A tryptophan stands out on a loop of this target, next to a proline and close to several other greasy residues: a broad, flat, oily surface that a binder can cover. The target is a DUF4440 domain-containing protein from Maricaulis. The binder is a nanobody, a small single-domain antibody that grips mainly with three loops, CDR1, CDR2 and CDR3. Structures and outcomes alike are computed, not measured: each change is judged by how a model of the complex rates the interface.

Target sequence: MHPGTLMNALTALTLTATPAMAQETAVEAILQADRDFAAMAAETGPGPAFEAYMDDVDGRLIRGTADALVGSAEIRGAFDAWPEGILLHWEPLEGFASEGGDFGVTWGLWSLHPDGDRASAPAGRGTYVTVWRQDEAGNWRGLLDMGTNDPSYRPEAPEADSQSAPEDD
Starting binder sequence: QVQLVESGGGLVQPGGSLRLSCVDSRSISNYLFMNWYRQAPGKERELVAALFGSGKKKYADSVKGRFTISRDNAKNTVYLQMRDLKPEDTAVYYCNLIEDSTFIPTPWGQGTQVTVSS

The two are predicted to dock like this:
Amino acid sequence: MHPGTLMNALTALTLTATPAMAQETAVEAILQADRDFAAMAAETGPGPAFEAYMDDVDGRLIRGTADALVGSAEIRGAFDAWPEGILLHWEPLEGFASEGGDFGVTWGLWSLHPDGDRASAPAGRGTYVTVWRQDEAGNWRGLLDMGTNDPSYRPEAPEADSQSAPEDD
Amino acid sequence: QVQLVESGGGLVQPGGSLRLSCVDSRSISNYLFMNWYRQAPGKERELVAALFGSGKKKYADSVKGRFTISRDNAKNTVYLQMRDLKPEDTAVYYCNLIEDSTFIPTPWGQGTQVTVSS
């Protein structure tokens, strides 16, 4: 009784991804990487998450008119001044990838929750863009990250003009 | 680039009051939040108060009920009103903000010294 082996047939069957298949696979991968990035930020705070997901050497956090922060360690340091216990939440809406499937972009919505509770009304919200590059080990890393604020967002209206005056000078 | 300047510190007796000011040398425009931090000798810098663009406020437990953060947009100034001051409030106080377009805090300034001595 001789066991047949199929190992040679399996090792000989290598499917070459077409550009469209590589592109679609990359889009799915960066959407998931971005969700995982956001999940880590919710668990550990944004500093450790940005350090983990931004490329160690070439990653850039874009600062409007200021010079970009470059590299994961410098980017992490930007969050040292953030109050503890707040939640920066985000979720990708769309992703796009190169035909080669090693470079892509996600974009979506972010929200800021001062009490750390995603269900609370956010104190601010907006959109963001993350550029992703796949490294030689096959890991997706953030290359550029930038966000904008929605200036039209007005969270819950203040109390009516009655006896509940604010304590400003 | 935005540059913030702190002022209003000084020497005060326990139970006294001070109002700190944080002035933008150019202007304070849109922001996600503005903070007051403090650092006592030999200690890490700690958050005292945060004012979010929505108007929501957050305070350290040690200052709740005694400190109030506020903003005067016409003067491009953020205030920290401190009441019922205690010796443990002695520190250098710093402000910063995170602009809505950058997510990055402004650089730390020189701060303003508050000394509460019995």

Residues are numbered sequentially along each chain. In the starting model, binder Phe33 (CDR1) lies over target Trp82, Pro83, Ile86 and Leu112, while binder Phe103 (CDR3) covers target Trp82 and Trp110. Each trial below changes the working design, which is replaced only when a variant is predicted to be better.

**Trial 1: Asp100 to Thr**

Q: Is Asp100 to Thr something I'd regret ordering, binding-wise? This CDR3 residue of the binder rests against target Asn149.

A: Not really; predicted binding is about unchanged, and the working design stays. Thr100 still rests against target Asn149, and binder Asn35 gains an H-bond to the backbone of target Ala81. Perhaps the contact with Asn149 needs no charge.

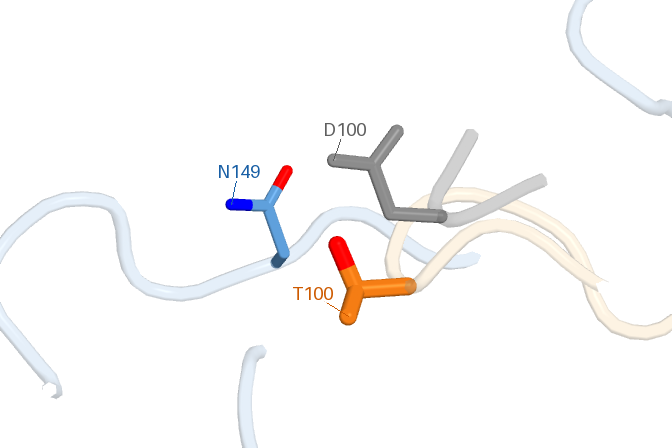
Asp100 to Thr beside target Asn149, with the old side chain in gray, the new one in orange and the target in blue. Each close-up shows one of several predicted models, with close polar atoms joined by dashes; only those that persist from model to model count as bonds in the text.

**Trial 2: Leu32 to Ile, Lys57 to Leu, Phe103 to Tyr, Pro105 to Asp**

Q: Is binding to the target diminished in the variant with Leu32 to Ile (CDR1), Lys57 to Leu (CDR2), Phe103 to Tyr and Pro105 to Asp (both CDR3)? In the binder, Leu32 only grazes target Trp110 and Lys57 has no lasting contact. Phe103 covers target Trp82 and Trp110, with a backbone H-bond to Trp82, and Pro105 sits against target Ala78 and Ala81.

A: Yes, diminished, by the model's estimate, so the working design stays. The model finds no placement it trusts for any of the four new residues, so their contacts can't be read. One possible factor is the charge that Asp105 brings to a spot lined by alanines, but the changes came together and none can be singled out.

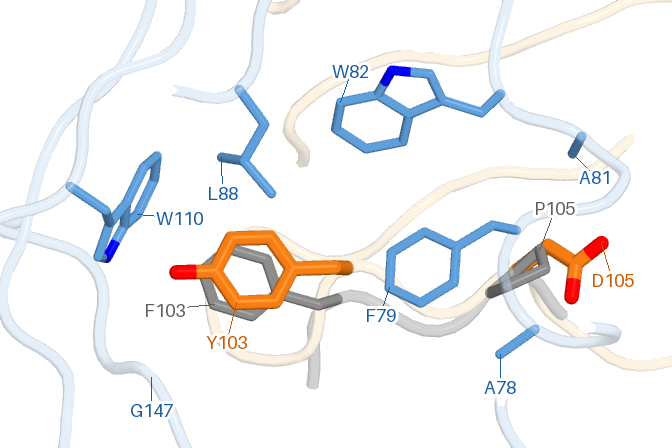
Phe103 to Tyr and Pro105 to Asp, with target Ala78, Ala81, Trp82 and Trp110 among the residues drawn.

**Trial 3: Leu32 to Ile, Ser54 to Glu**

Q: What is the expected binding outcome of Leu32 to Ile (CDR1) with Ser54 to Glu (CDR2)? Binder Leu32 grazes target Trp110, and binder Ser54 touches target Ala123.

A: Probably unchanged binding, and the working design stays. Neither new residue keeps a lasting contact, and the binder settles in a somewhat different pose. The contacts don't explain why the loss of Ser54's touch costs so little.

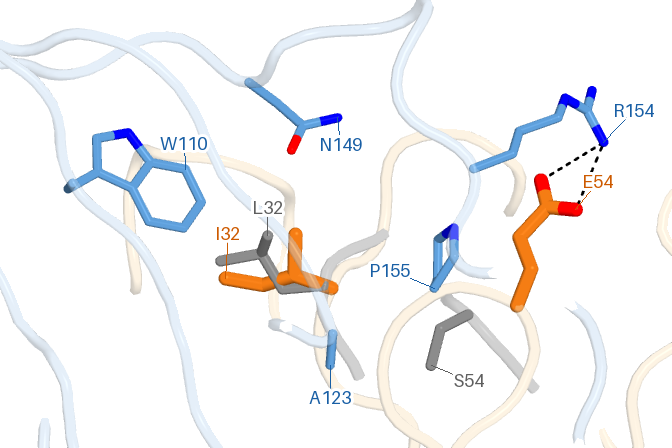
Ser54 to Glu and Leu32 to Ile, with target Trp110, Ala123 and Pro155 among the residues drawn.

**Trial 4: Phe52 to Ser, Lys56 to Tyr**

Q: If it isn't too much trouble, could you let me know whether Phe52 to Ser with Lys56 to Tyr, both in CDR2, is likely to hurt the interaction with the target? Binder Phe52 covers target Ile86, Leu112, Pro114 and Ala123; binder Lys56 lies along target Pro114.

A: No, it should actually help, and this variant becomes the working design. Ser52 keeps only target Pro114, while Tyr56 reaches target Pro114 and Asp115. The pose shifts, and the backbones of binder Asp100 and Ser101 gain H-bonds to target Arg63 and Gly64. Tyrosine's ring may suit the proline better than lysine's flexible chain, but the pair was not separated.

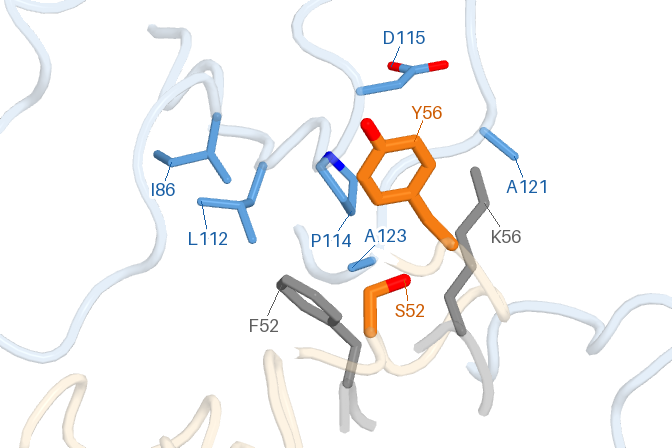
Phe52 to Ser and Lys56 to Tyr, with target Ile86, Leu112, Pro114 and Asp115 among the residues drawn.

**Trial 5: Ser54 to Thr**

Q: Would it be possible for you to tell me how binding shifts, if at all, with the Ser54 to Thr variant of this binder? Ser54, in CDR2, touches target Ala123.

A: It barely shifts in the prediction, and the working design stays. Thr54 keeps target Ala123 and adds target Pro155, probably because of its extra methyl group. That small gain in contact brings no clear gain in predicted binding.

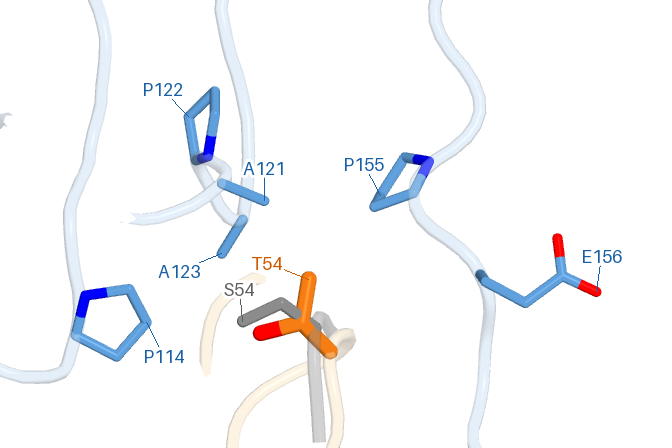
Ser54 to Thr near target Ala123 and Pro155.

**Trial 6: Leu32 to Val, Ser54 to Thr**

Q: Is Leu32 to Val (CDR1) with Ser54 to Thr (CDR2) something I'd regret ordering, binding-wise? In the working design, binder Leu32 sits against target Trp82 and Leu112, and binder Ser54 against target Ala123.

A: Probably; predicted binding gets worse, and the working design stays. Val32 keeps target Leu112 but loses Trp82, and the backbone H-bonds from binder Asp100 and Ser101 disappear. Thr54 alone made little difference in the previous trial, which points to Val32. Its shorter side chain may not fill the space.

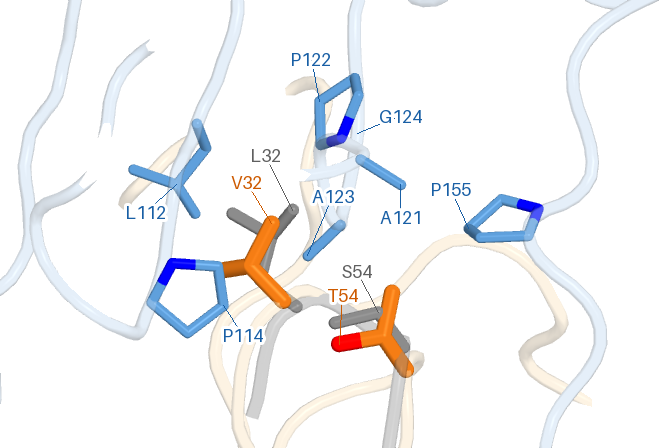
Ser54 to Thr and Leu32 to Val, with target Leu112, Ala123 and Pro155 among the residues drawn.

**Trial 7: Ser29 to Tyr, Leu32 to Ala, Ser54 to Thr, Ser101 to Glu**

Q: Is binding to the target diminished in the variant with Ser29 to Tyr and Leu32 to Ala (CDR1), Ser54 to Thr (CDR2) and Ser101 to Glu (CDR3)? In the binder, Ser29 grazes target Arg154, Leu32 sits against target Trp82 and Leu112, Ser54 touches target Ala123, and Ser101 shares a backbone-to-backbone H-bond with target Gly64.

A: Yes, diminished, according to the prediction, and the working design stays. The pose moves: Tyr29 finds no lasting contact, Ala32 only brushes target Leu112, Thr54 touches target Pro155, and Glu101 gives up the bond to Gly64. Alanine's small size may leave a gap, though the group hides each change's share.

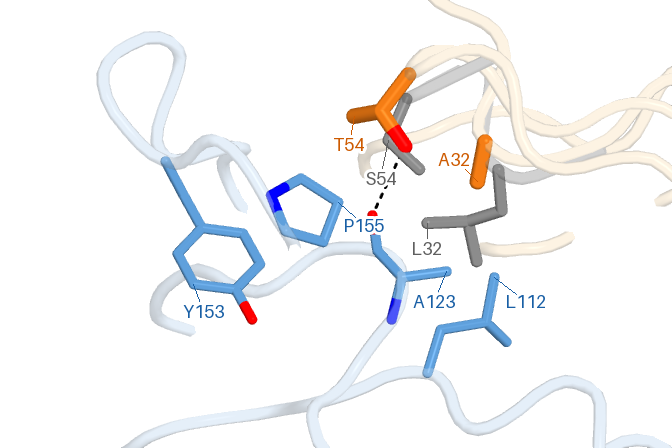
Ser54 to Thr and Leu32 to Ala, the old binder laid onto the new pose, with target Leu112, Ala123 and Pro155 among the residues drawn.

**Trial 8: Ser29 to Tyr, Ala50 to Tyr, Lys57 to His, Pro105 to Ile**

Q: What is the expected binding outcome of Ser29 to Tyr (CDR1), Ala50 to Tyr and Lys57 to His (CDR2), and Pro105 to Ile (CDR3)? In the binder, Ser29 grazes target Arg154, Ala50 sits against target Pro83, Lys57 forms a salt bridge with target Asp161, and Pro105 lies against target Ala81.

A: Probably much diminished binding, so the working design stays. Tyr50 reaches target Ile86 and Pro114, and Ile105 touches target Phe79, Ala81 and Trp82, but the pose shifts and binder Phe33 leaves target Pro83. His57 merely brushes Asp161; losing lysine's full charge may contribute. No single change can be blamed.

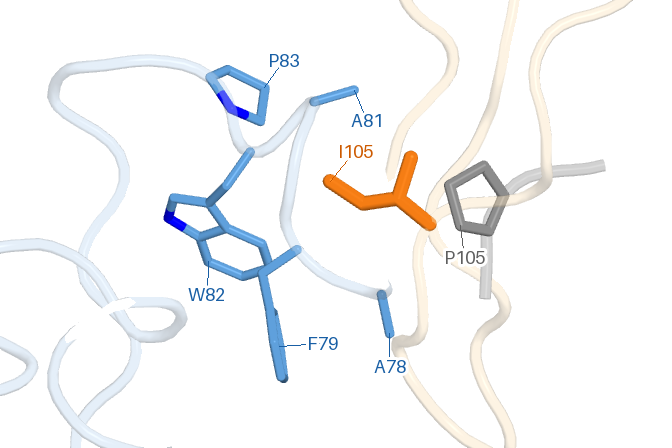
Pro105 to Ile, with target Phe79, Ala81 and Trp82 among the residues drawn.

**Trial 9: Gly53 to Asn**

Q: If it isn't too much trouble, could you let me know whether Gly53 to Asn is likely to hurt the interaction with the target? This CDR2 glycine of the binder grazes target Ala123 and Pro155.

A: No, it should actually help, and Asn53 joins the working design. Its side chain forms an H-bond to the backbone of target Ala123. The prediction improves even though binder Asp100 and Ser101 lose their backbone H-bonds to target Arg63 and Gly64. The likely reason is that asparagine offers a polar side chain where glycine has none.

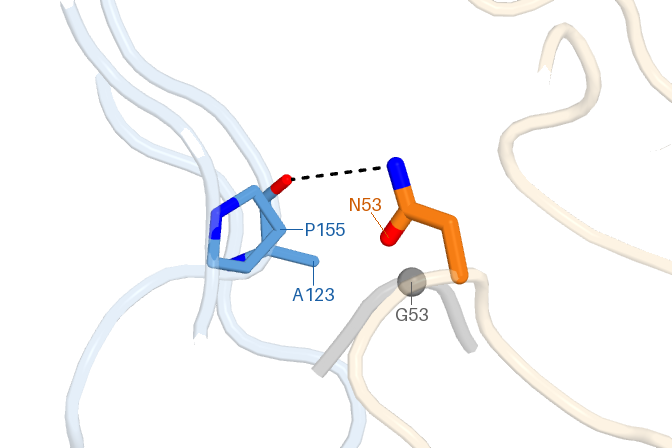
Gly53 to Asn beside target Ala123 and Pro155.

**Trial 10: Ser52 to Phe, Ser54 to Thr, Ile98 to Leu, Ile104 to Asp**

Q: Would it be possible for you to tell me how binding shifts, if at all, with the variant carrying Ser52 to Phe and Ser54 to Thr (CDR2), and Ile98 to Leu and Ile104 to Asp (CDR3)? In the binder, Ser52 touches target Pro114, Ser54 touches target Ala123 and Pro155, Ile98 lies against target Trp82, and Ile104 against target Leu69.

A: It shifts upward in the prediction, and all four changes enter the working design. Phe52 covers target Pro83, Ile86 and Pro114, and Asp104 forms a salt bridge with target Arg63. Thr54 and Leu98 keep the contacts of the residues they replace. Opposite charges meeting at Arg63 may help, but the shares aren't separated here.

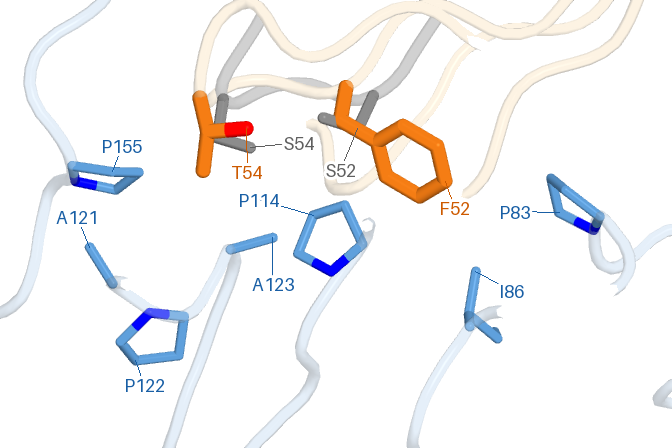
Ser54 to Thr and Ser52 to Phe, with target Pro83, Ile86, Pro114 and Ala123 among the residues drawn.

**Trial 11: Phe103 to Met**

Q: Is Phe103 to Met something I'd regret ordering, binding-wise? This CDR3 residue of the binder now touches target Arg63, Trp110, Gly147, Thr148 and Asn149.

A: Not really; predicted binding is about unchanged, and the working design stays. Met103 rests against target Trp82 and Trp110. Methionine is also large and greasy, which may be why it can stand in for phenylalanine.

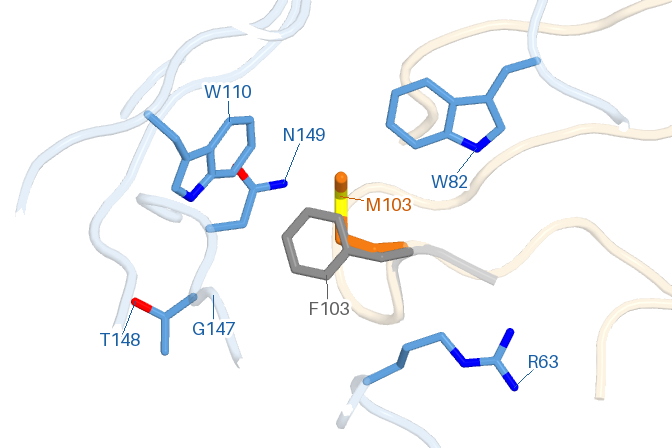
Phe103 to Met, with target Arg63, Trp82, Trp110 and Asn149 among the residues drawn.

**Trial 12: Asn35 to Val**

Q: Is binding to the target diminished in the Asn35 to Val variant? Asn35, at the end of the binder's CDR1, forms a side-chain H-bond to the backbone of target Ala81.

A: No; it is enhanced, the model predicts, and Val35 enters the working design. Val35 gives up that H-bond and sits against target Pro83. Nearby, binder Phe33 gains target Ala81 and Ile86, and binder Tyr37 gains an H-bond to the backbone of target Trp82. A greasy side chain probably suits this proline better than a polar one.

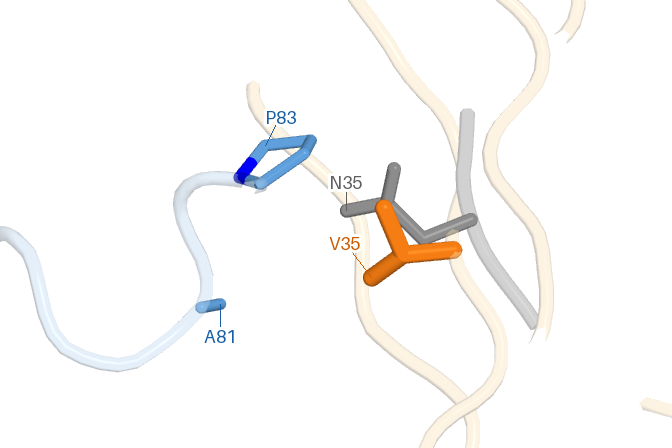
Asn35 to Val beside target Ala81 and Pro83.

**Trial 13: Phe52 to Ser**

Q: What is the expected binding outcome of Phe52 to Ser? In the working design, this CDR2 residue of the binder covers target Pro83, Ile86 and Pro114.

A: Probably diminished binding, so the working design stays. Ser52 touches only target Pro114, and binder Ala50 loses target Pro83. Serine is likely too small and polar to cover this greasy patch. The same change accompanied a gain in trial 4, but there it came with Tyr56 and a shifted pose.

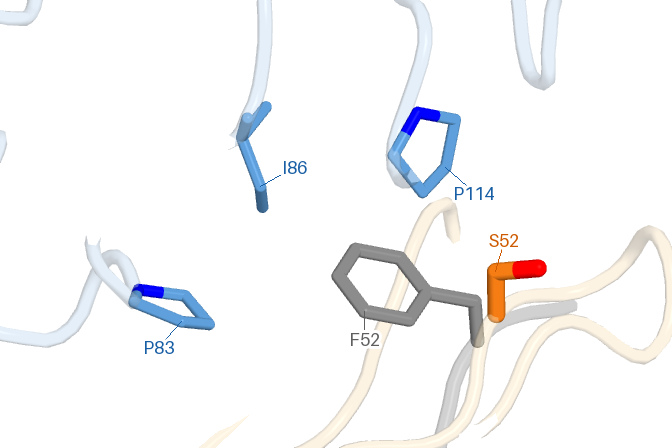
Phe52 to Ser beside target Pro83, Ile86 and Pro114.

**Trial 14: Phe33 to Tyr**

Q: If it isn't too much trouble, could you let me know whether Phe33 to Tyr is likely to hurt the interaction with the target? This CDR1 residue of the binder lies over target Ala81, Trp82, Pro83 and Ile86.

A: Yes, it likely hurts it, and by a large margin, so the working design stays. Tyr33 gains an H-bond to target Trp82 but keeps only Trp82 and Pro83 in contact, losing Ala81 and Ile86. The added hydroxyl may sit poorly among such greasy neighbors.

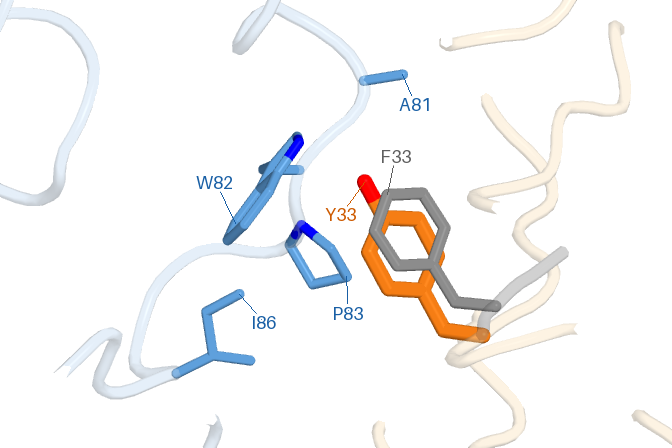
Phe33 to Tyr beside target Ala81, Trp82, Pro83 and Ile86.

**Trial 15: Asn53 to Ser, Lys57 to Asn, Leu98 to Arg, Phe103 to Trp**

Q: Would it be possible for you to tell me how binding shifts, if at all, with the variant carrying Asn53 to Ser and Lys57 to Asn (CDR2), and Leu98 to Arg and Phe103 to Trp (CDR3)? In the binder, Asn53 has an H-bond to the backbone of target Ala123, Lys57 a salt bridge with target Asp161, Leu98 lies against target Trp82, and Phe103 against target Trp82 and Trp110.

A: It shifts downward in the prediction, and the working design stays. Ser53 keeps its H-bond, and Trp103 touches more target residues than Phe103 did, including Leu61 and Met146. But Asn57 has no lasting contact, the pose shifts, and binder Phe33 leaves target Ile86. Loss of the charge pair with Asp161 may matter, though the four changes can't be told apart.

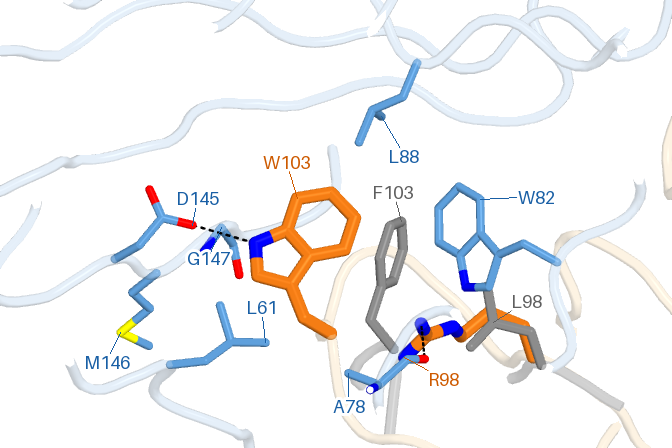
Phe103 to Trp and Leu98 to Arg, with target Leu61, Ala78, Trp82 and Met146 among the residues drawn.

**The best design**

The best design is the one carried forward from trial 12, predicted to bind far better than the start. It differs by Asn35 to Val, Gly53 to Asn, Ser54 to Thr, Lys56 to Tyr, Ile98 to Leu and Ile104 to Asp; Phe52 left and came back.

Final binder sequence: QVQLVESGGGLVQPGGSLRLSCVDSRSISNYLFMVWYRQAPGKERELVAALFNTGYKKYADSVKGRFTISRDNAKNTVYLQMRDLKPEDTAVYYCNLLEDSTFDPTPWGQGTQVTVSS

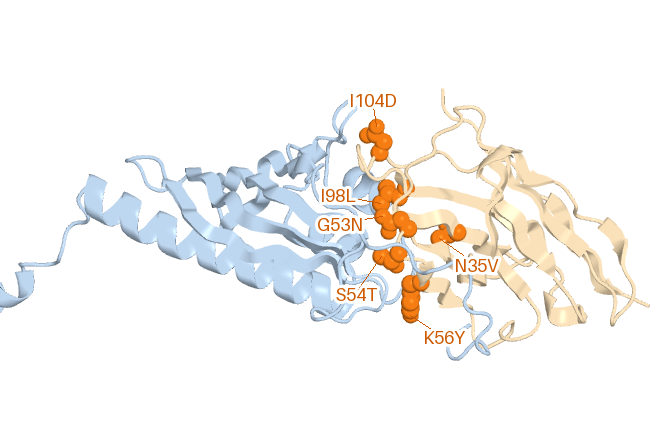
The whole final complex, with the target in pale blue, the binder in pale orange and the side chains that differ from the start as orange spheres.

**What this target wants from a binder**

The predictions favor a greasy center with polar contacts around it. At the center, binder position 33 wants phenylalanine, and even the small step to tyrosine is costly. Position 35 favors valine against target Pro83, and position 52 favors phenylalanine in the final pose. Position 32 favors leucine over valine; alanine appeared only in a losing group. Position 103 accepts phenylalanine or methionine, while tyrosine and tryptophan appeared only in losing groups.

Around that center, asparagine at 53 is favored for its H-bond to the backbone of target Ala123. Aspartate at 104 faces target Arg63, and tyrosine at 56 meets target Pro114 and Asp115; both arrived in winning groups, so their own shares are unproven. Lysine at 57 pairs with target Asp161, and each group that replaced it is predicted to be worse, though it was never tested alone. Positions 54 and 100 look tolerant: serine to threonine and aspartate to threonine, respectively, change little.

What to avoid, on these predictions, is adding polarity at position 33, shrinking the side chain at 52, or giving up the charge at 57 without a test of that change alone. More contacts do not guarantee a better prediction, as the group with Trp103 shows.